Client: The target is a Nitrosopumilus output domain-containing protein, from Archaea: MVENKGIPSSQELVAIAIEDALNEMGDPTLEIVSNRLFQEYRCSLLDCADHPDYLANVLKEIFGYAHIAIVEKIRNNLGEFAYEEPVEEFVRVLSK

My starting binder is this antibody Fv: VH: QVQLVQSGAEVKKPGASVKVSCKAFGYTFTDSFIHWVRQAPGQGLEWVGWIYPKSGKTNYAQKFQGRVTMTRDTSISTAYMELSRLRSDDTAVYYCARYLLGDFAYDIWGQGTMVTVSS VL: DIQMTQSPSSVSASVGDRVTIACRASESIVNLLNWYQQRPGKAPQLLIYAADRLHSGVPSRFSGSGSGTDFTLTINSLQPEDFATYYCQQGLMSNSTFGGGTKLEIK

Computed backbone of the complex, before any changes:
């Protein structure tokens, strides 16, 4: 019997990394970004693994030039997963 | 035009409380954080905490946990900071400042409120 | 908490001089470093945000540089109104942290 419990999907890893980065900025920050993603794109944090361009746009709209720091924190939270597909593509698009 | 206007100077005895107000003009009060920063005479700047007026959520520096309460009244675009159990080393100018997420910075400051705690 | 170390604590300079002020963060803050000017008896005012972006209305003689942990404020061709105290501040964490300040005095 193969056990595969406790290994998060790429979508779950990405969502956790985003949530952790935004929580460092304070509780309202995560809510503000999540609401803007939903309002503009009907997109959840879990969906962001498949839509890094939506997240990039929302981060730039809210944070301006400071969005670079948030992207770097997300990338750091992903650690070695940032170098493995499909997460590597997510990071590449988010960083543009 | 955008400004923050604070209540006037206060003189208090040790053990008392003080409540400082900060009224916002010229922008949508609920769109931005309000931070409180203090400066003791001849000293640098020290962060006290923030409030997000839309939700009323707060975050306080560890040093002030249990002694500070930040509130707001959105109907009059006003933030408040109350500091209790005052000590002489709470003597400072207390500033409110608008914090913009787009800048991660304090772009507008109130004029400051001097709070003097003396026996 | 991220500690901000500012140097020097004071500088004496003349009108027309070029002055640099350093700020170091105890860990990387990427580009979330701001500079404020405080004239005597006045509230601080934002000069630079995101390490190198001039706030609206700030003269071009002010510039910021750096990323990660090491940052610099440069004032070219000092003017009489530039004699003030300057603070760096990290905006990355919910706990805002200021440097100790640099007092710029007329020589």
């Amino acid at each position: 019997m193969v056990e595969n419990k406790g290994i998060p999907s790429s979508q779950e890893l990405v969502a956790i990394a985003i949530e952790d980065a935004l929580n460092e900025m304070g509780d309202p920050t995560l809510e503000i970004v999540s609401n803007r993603l939903f309002q503009e794109y009907r997109c959840s944090l879990l969906d962001c693994a498949d839509h890094p361009d939506y997240l990039a746009n929302v981060l730039k709209e809210i944070f301006g030039y400071a969005h670079i720091a948030i992207v770097e924190k997300i990338r750091n939270n992903l650690g070695e997963f940032a170098y493995e597909e499909p997460v590597e593509e997510f990071v590449r698009v988010l960083s543009k | 035009q955008v400004q923050l206007v604070q209540s006037g100077a206060e003189v208090k005895k040790p053990g008392a409380s003080v409540k400082v107000s900060c009224k916002a003009f010229g922008y949508t009060f609920t769109d931005s954080f309000i931070h409180w920063v203090r400066q003791a005479p001849g000293q640098g700047l020290e962060w006290v905490g923030w409030i997000y007026p839309k939700s009323g959520k707060t975050n306080y520096a560890q040093k002030f946990q249990g002694r500070v309460t930040m509130t707001r009244d959105t109907s009059i675009s006003t933030a408040y900071m109350e500091l209790s159990r005052l000590r002489s080393d709470d003597t400072a100018v207390y500033y409110c400042a608008r914090y913009l997420l787009g800048d991660f910075a304090y772009d507008i400051w109130g004029q400051g409120t001097m709070v003097t705690v003396s026996s | 908490d991220i500690q901000m170390t500012q140097s020097p604590s004071s500088v004496s300079a003349s009108v027309g001089d070029r002055v640099t002020i350093a700020c170091r963060a105890s860990e990387s803050i990427v580009n979330l470093l701001n500079w404020y000017q405080q004239r005597p008896g006045k509230a601080p005012q934002l000069l630079i945000y995101a390490a190198d972006r001039l706030h609206s209305g700030v003269p071009s003689r002010f510039s910021g540089s750096g990323s990660g942990t090491d940052f610099t404020l440069t004032i070219n061709s000092l003017q009489p109104e530039d004699f003030a105290t300057y603070y760096c501040q990290q905006g990355l964490m919910s706990n805002s942290t200021f440097g100790g300040g640099t007092k710029l005095e007329i020589k």

Where do they meet?

Consultant: At a mostly helical site, around target residues 23–32 and 62–72. Numbering is sequential along each chain, with no antibody scheme. All structures and binding effects here are computed estimates, untested by experiment.

Heavy F33, W50 and Y52 gather around target P28, beside a salt bridge from heavy K57. In CDR-H3, heavy L101 and F104 meet hydrophobic side chains, while heavy G102 makes a backbone-to-backbone hydrogen bond with target I62. The light chain covers target M25 and the stretch from Y65 to E72. Each step is compared with the reference, meaning the best design so far.

Client: I'm curious whether heavy Y52D with light R53S leaves the target bound more firmly than the starting design does.

Consultant: No, far less firmly, by prediction. In the reference, heavy Y52 rests against target P28 and I32, and light R53 both lies against and hydrogen-bonds to target Y65. The variant has no reliable pose. Both shorter side chains probably give up contact, but their effects can't be separated.

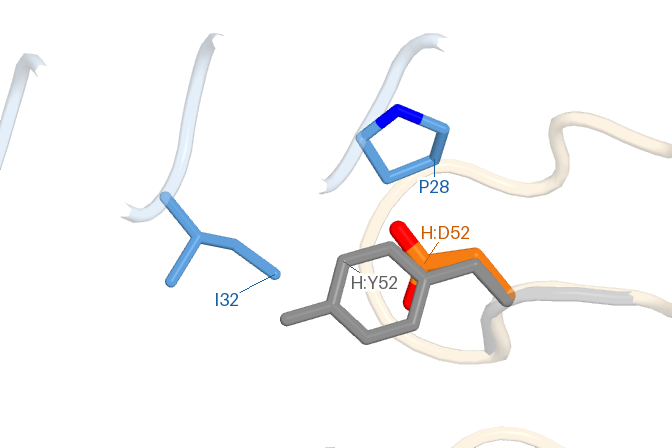
Heavy Y52D laid onto the reference pose near target P28 and I32, with the old side chain gray, the new one orange and target residues blue. Only one of the repeated predictions is pictured each time, with dashes for its possible hydrogen bonds; the text goes by what most predictions agree on, which may be fewer bonds.

Client: Would light R53W be a gain or a loss for binding?

Consultant: A large predicted loss. Tryptophan could in principle stack on target Y65, but no dependable arrangement emerges. Its rigid double ring may not fit where the flexible arginine does.

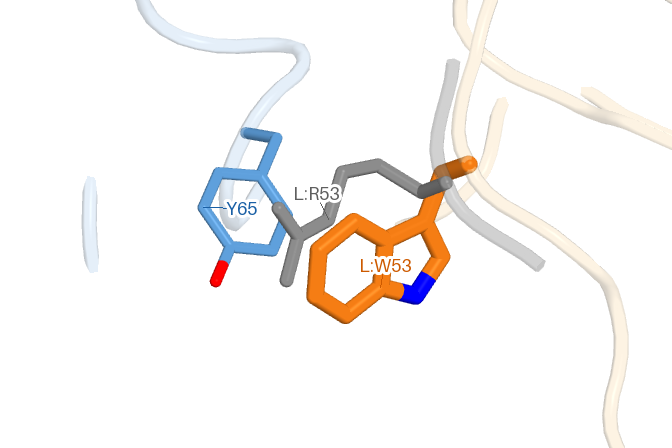
Light R53W beside target Y65.

Client: Does heavy L101V impair binding?

Consultant: Yes, modelled binding is badly impaired. Leucine nestles against target I62 and F63. Valine is also hydrophobic but is shorter and branches nearer the backbone, so it may fail to reach them, though its placement is uncertain.

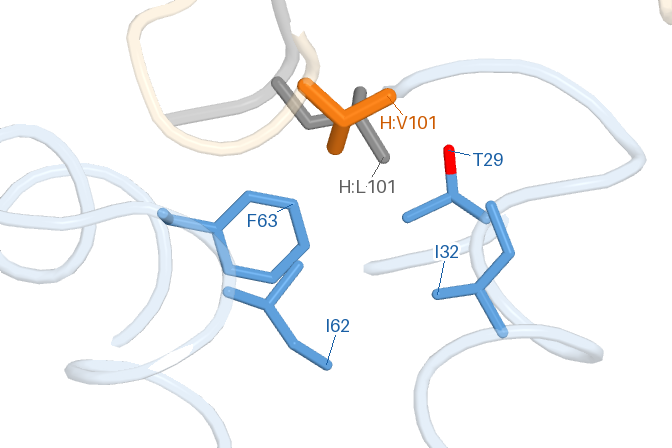
Heavy L101V with target T29, I32, I62 and F63.

Client: Would the light R53Q variant outcompete the reference?

Consultant: No, it is expected to lose. Glutamine can hydrogen-bond, but lacks arginine's reach and positive charge, which may both suit the ring of target Y65. Without a trustworthy pose, that remains an inference.

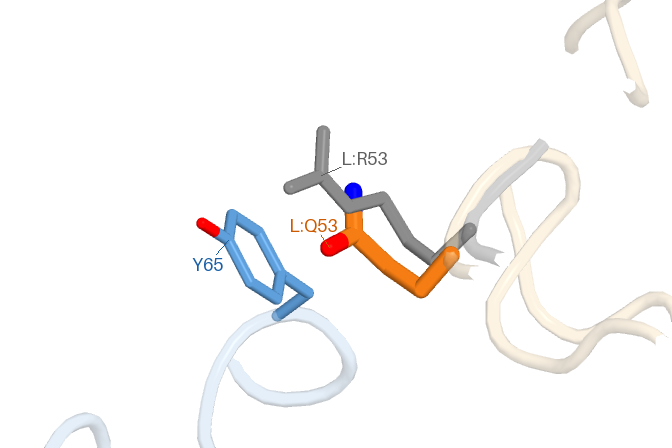
Light R53Q beside target Y65.

Client: Is binding lost with heavy K57R?

Consultant: Yes, predicted binding declines. Lysine forms a salt bridge with target D27. Arginine keeps the charge, so perhaps its longer, broader shape is the difficulty; the variant's contacts are unresolved.

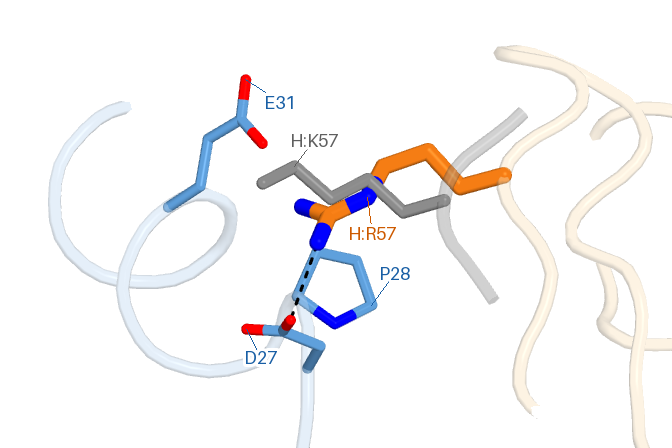
Heavy K57R with target D27, P28 and E31.

Client: Does heavy L101F strengthen or weaken the complex?

Consultant: It weakens the modelled complex and leaves the pose in doubt. With both smaller valine and larger phenylalanine falling behind, the patch at target I62 and F63 seems to select for leucine's shape as well as its hydrophobicity.

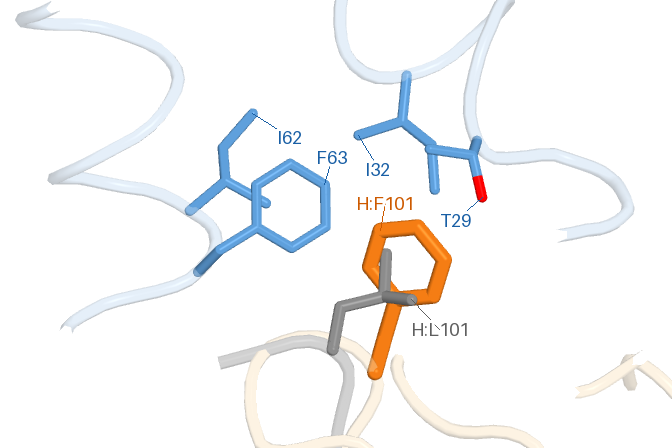
Heavy L101F with target T29, I32, I62 and F63.

Client: I'd appreciate your view on whether light V30T with light N31D holds the target more firmly.

Consultant: No, much less firmly, as computed. Light V30 touches target I68, A69 and E72, and light N31 hydrogen-bonds to the backbone of target Y65. The variant can't be placed reliably. Threonine makes a packing surface more polar, and aspartate lacks asparagine's hydrogen-bond donor; either could be responsible.

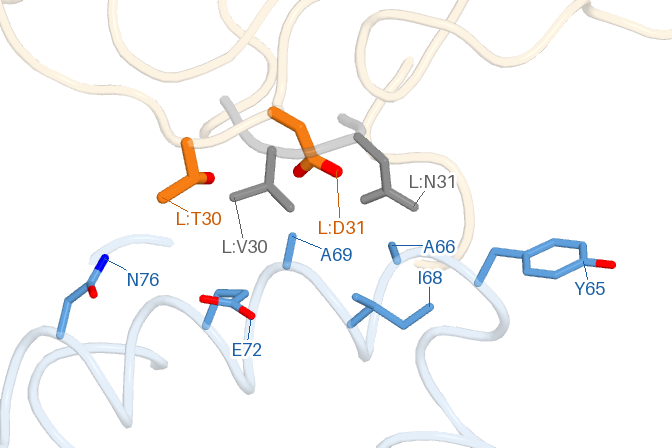
Light V30T and N31D with target Y65, A66, I68, A69, E72 and N76.

Client: Would light V30M with light L92D be a gain or a loss?

Consultant: A large loss in the prediction, with no settled pose. Methionine may crowd the helix where valine fits, while aspartate puts a charge where light L92 has hydrophobic contact with target M25. This step isolates neither swap.

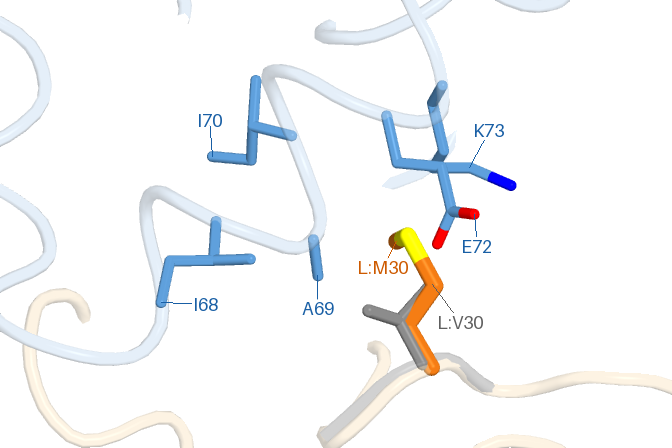
Light V30M laid onto the reference pose, with target I68, A69, I70, E72 and K73.

Client: Does light R53H with light S94N impair binding?

Consultant: No, it improves predicted binding, and both swaps enter the reference. Histidine gives up the hydrogen bond to target Y65 but still lies against it, and light Y49, a framework residue, now joins in. A compact ring may leave room for that shared packing. Light position 94 shifts from grazing target E24 and M25 to grazing G26 and D27. Neither swap can take the credit alone.

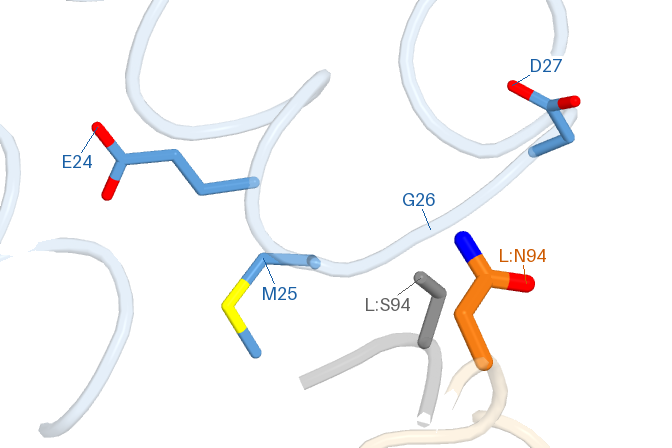
Light S94N with target E24, M25, G26 and D27.

Client: Would a variant with light V30I and light N94G outcompete this new reference?

Consultant: No, the prediction has it losing. Isoleucine keeps target A69 and E72 but drops I68, despite being larger. Glycine only skims target M25, where asparagine brushes G26 and D27. Poorer packing or a more flexible loop could each contribute.

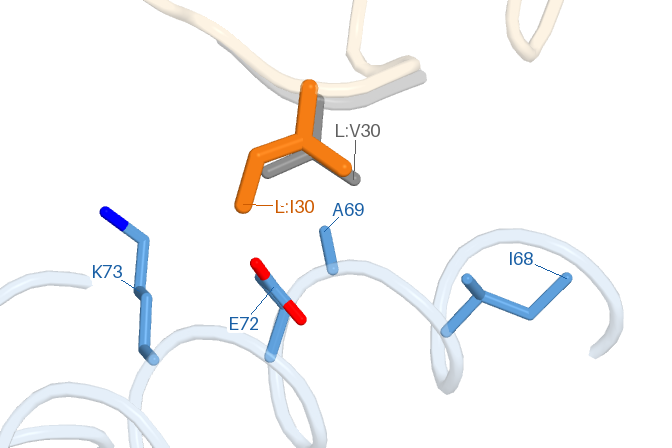
Light V30I with target I68, A69, E72 and K73.

Client: Is binding lost with light L32W?

Consultant: Yes, computed binding declines sharply. Leucine sits on target A66 and A69, whose tiny side chains let it approach the helix closely. Tryptophan is probably too bulky there, although no convincing pose shows how it would sit.

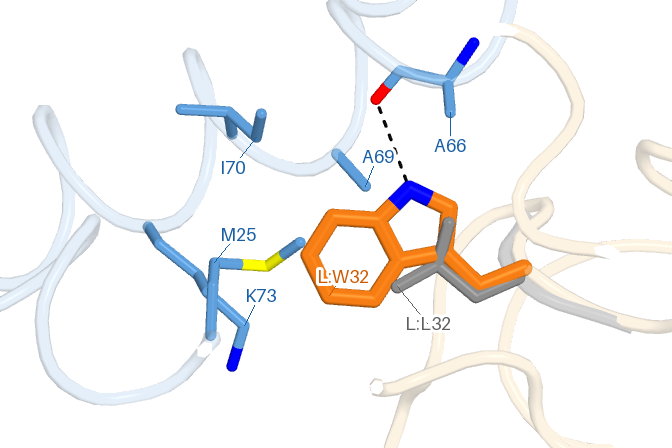
Light L32W with target M25, A66, A69, I70 and K73.

Client: Does heavy D103M strengthen or weaken the complex?

Consultant: It strengthens the predicted complex and is carried forward. Neither aspartate nor methionine touches the target consistently, so direct contacts don't explain the result. Light N31 does gain contact with target I68, hinting at an indirect effect on how the loops settle.

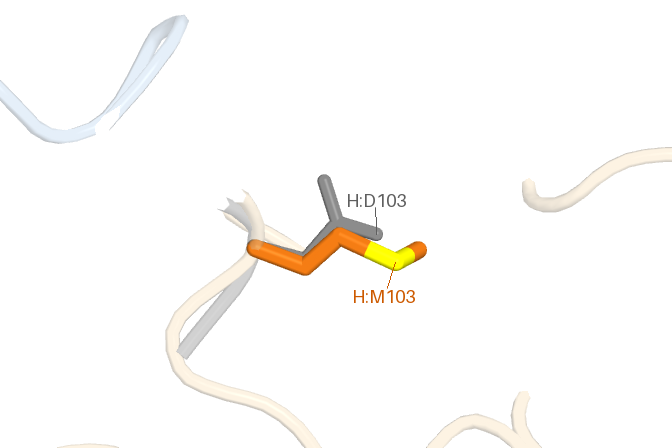
Heavy D103M, with no target residue close enough to draw.

Client: I wonder whether heavy F104M leaves the target bound more firmly than the reference does.

Consultant: Yes, far more firmly in the model, making this the new reference. Methionine keeps phenylalanine's contacts with target M25, F63 and A66 and adds I70. Its flexible chain plausibly follows this hydrophobic pocket better than a flat ring. Meanwhile, target G26 gains contact with heavy W50 and loses it with light M93.

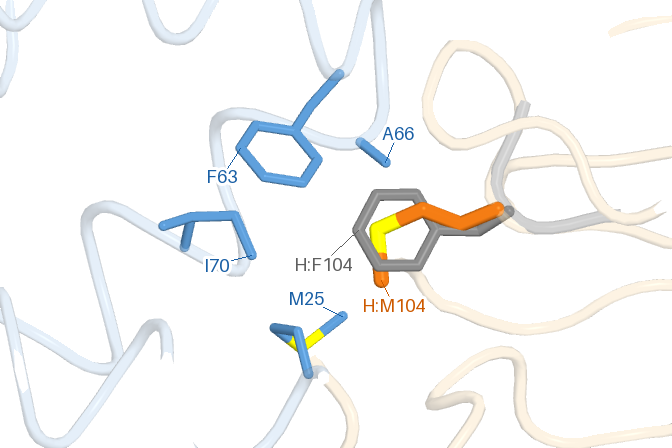
Heavy F104M with target M25, F63, A66 and I70.

Client: Would heavy S55R be a gain or a loss?

Consultant: Neither one; predicted binding is about the same, so the reference keeps serine. Serine scarcely reaches target P28, whereas arginine forms a salt bridge with target E31. Heavy K57 also gains packing against target D27, but heavy W50 loses target G26. The new charge pair may only just repay the cost of shedding water and fixing a long side chain in place.

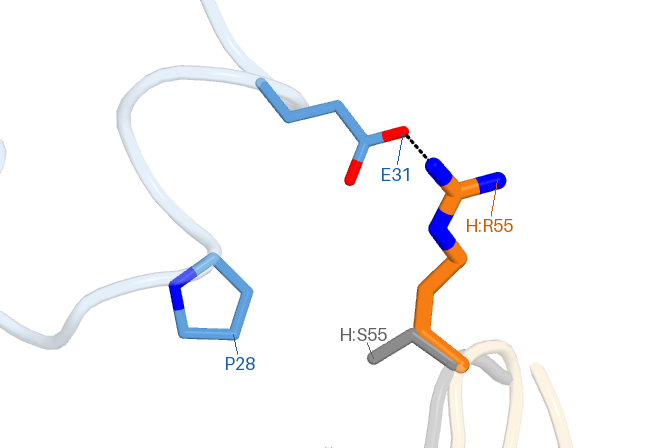
Heavy S55R with target P28 and E31.

Client: Does heavy Y52P impair binding?

Consultant: Yes, binding is expected to suffer. Tyrosine spans target P28 and I32, while proline merely grazes P28. The light chain is affected too: its M93 loses target M25, and its N94 loses a hydrogen bond that the current reference makes to the backbone of target E24. The tyrosine may therefore help seat the whole Fv.

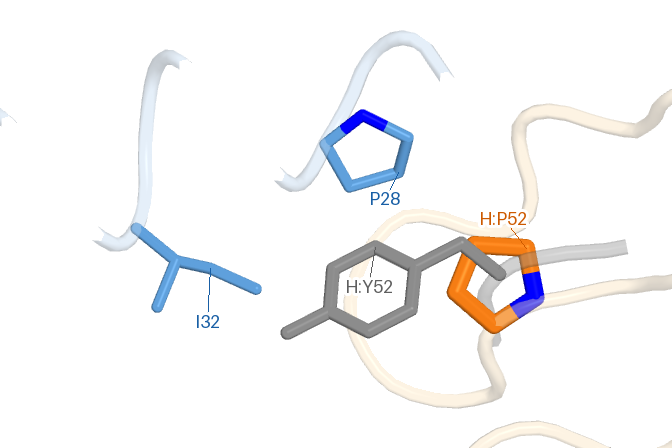
Heavy Y52P with target P28 and I32.

Client: Would the light L32F variant outcompete the reference?

Consultant: No, by prediction it would lose. Phenylalanine keeps target A66 and A69 and adds M25, I70 and K73, so the contacts alone don't explain it. Taken with the tryptophan result, it suggests that an aromatic ring crowds this spot.

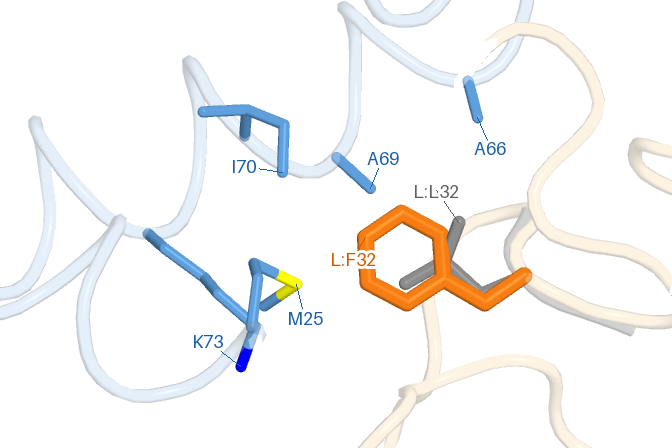
Light L32F with target M25, A66, A69, I70 and K73.

Client: Does heavy M104W strengthen or weaken the complex?

Consultant: It greatly weakens the computed complex. Tryptophan meets the same target residues as methionine: M25, F63, A66 and I70. Elsewhere, heavy F33 gains target I32, but heavy W50 loses target G26 and light N94 loses its hydrogen bond to target E24. The bulky ring probably shifts the surrounding interface.

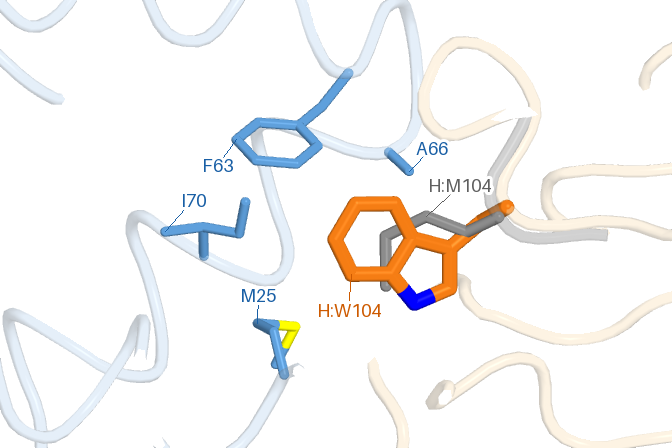
Heavy M104W with target M25, F63, A66 and I70.

Client: Which design ranks highest overall?

Consultant: The one carrying light R53H and S94N with heavy D103M and F104M, predicted to bind far better than the start and with a confidently modelled interface: VH: QVQLVQSGAEVKKPGASVKVSCKAFGYTFTDSFIHWVRQAPGQGLEWVGWIYPKSGKTNYAQKFQGRVTMTRDTSISTAYMELSRLRSDDTAVYYCARYLLGMMAYDIWGQGTMVTVSS VL: DIQMTQSPSSVSASVGDRVTIACRASESIVNLLNWYQQRPGKAPQLLIYAADHLHSGVPSRFSGSGSGTDFTLTINSLQPEDFATYYCQQGLMNNSTFGGGTKLEIK

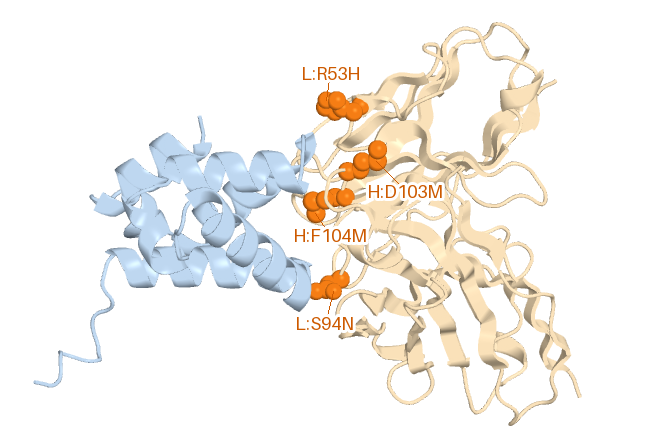
The whole final complex, with the target pale blue, the binder pale orange and side chains that differ from the start as orange spheres.

Client: So what does this target want from a binder?

Consultant: The predictions favor hydrophobic side chains of closely matched size: flexible methionine at heavy 104 against target M25, F63, A66 and I70, leucine at heavy 101 against target I62 and F63, and leucine at light 32 over target A66 and A69. Around them, they favor tyrosine at heavy 52 on target P28 and I32, lysine at heavy 57 opposite target D27, and methionine over aspartate at heavy 103.

On the less direct evidence of paired swaps, they favor light H53 beside target Y65, light V30 and L92 for packing, and light N31 and N94 for hydrogen bonds to the target's backbone.

They argue against aromatic bulk at heavy 101, heavy 104 and light 32, tryptophan or glutamine at light 53, and shortening heavy 52 or 101. Extra contacts or another salt bridge need not improve predicted binding; fit appears to matter more.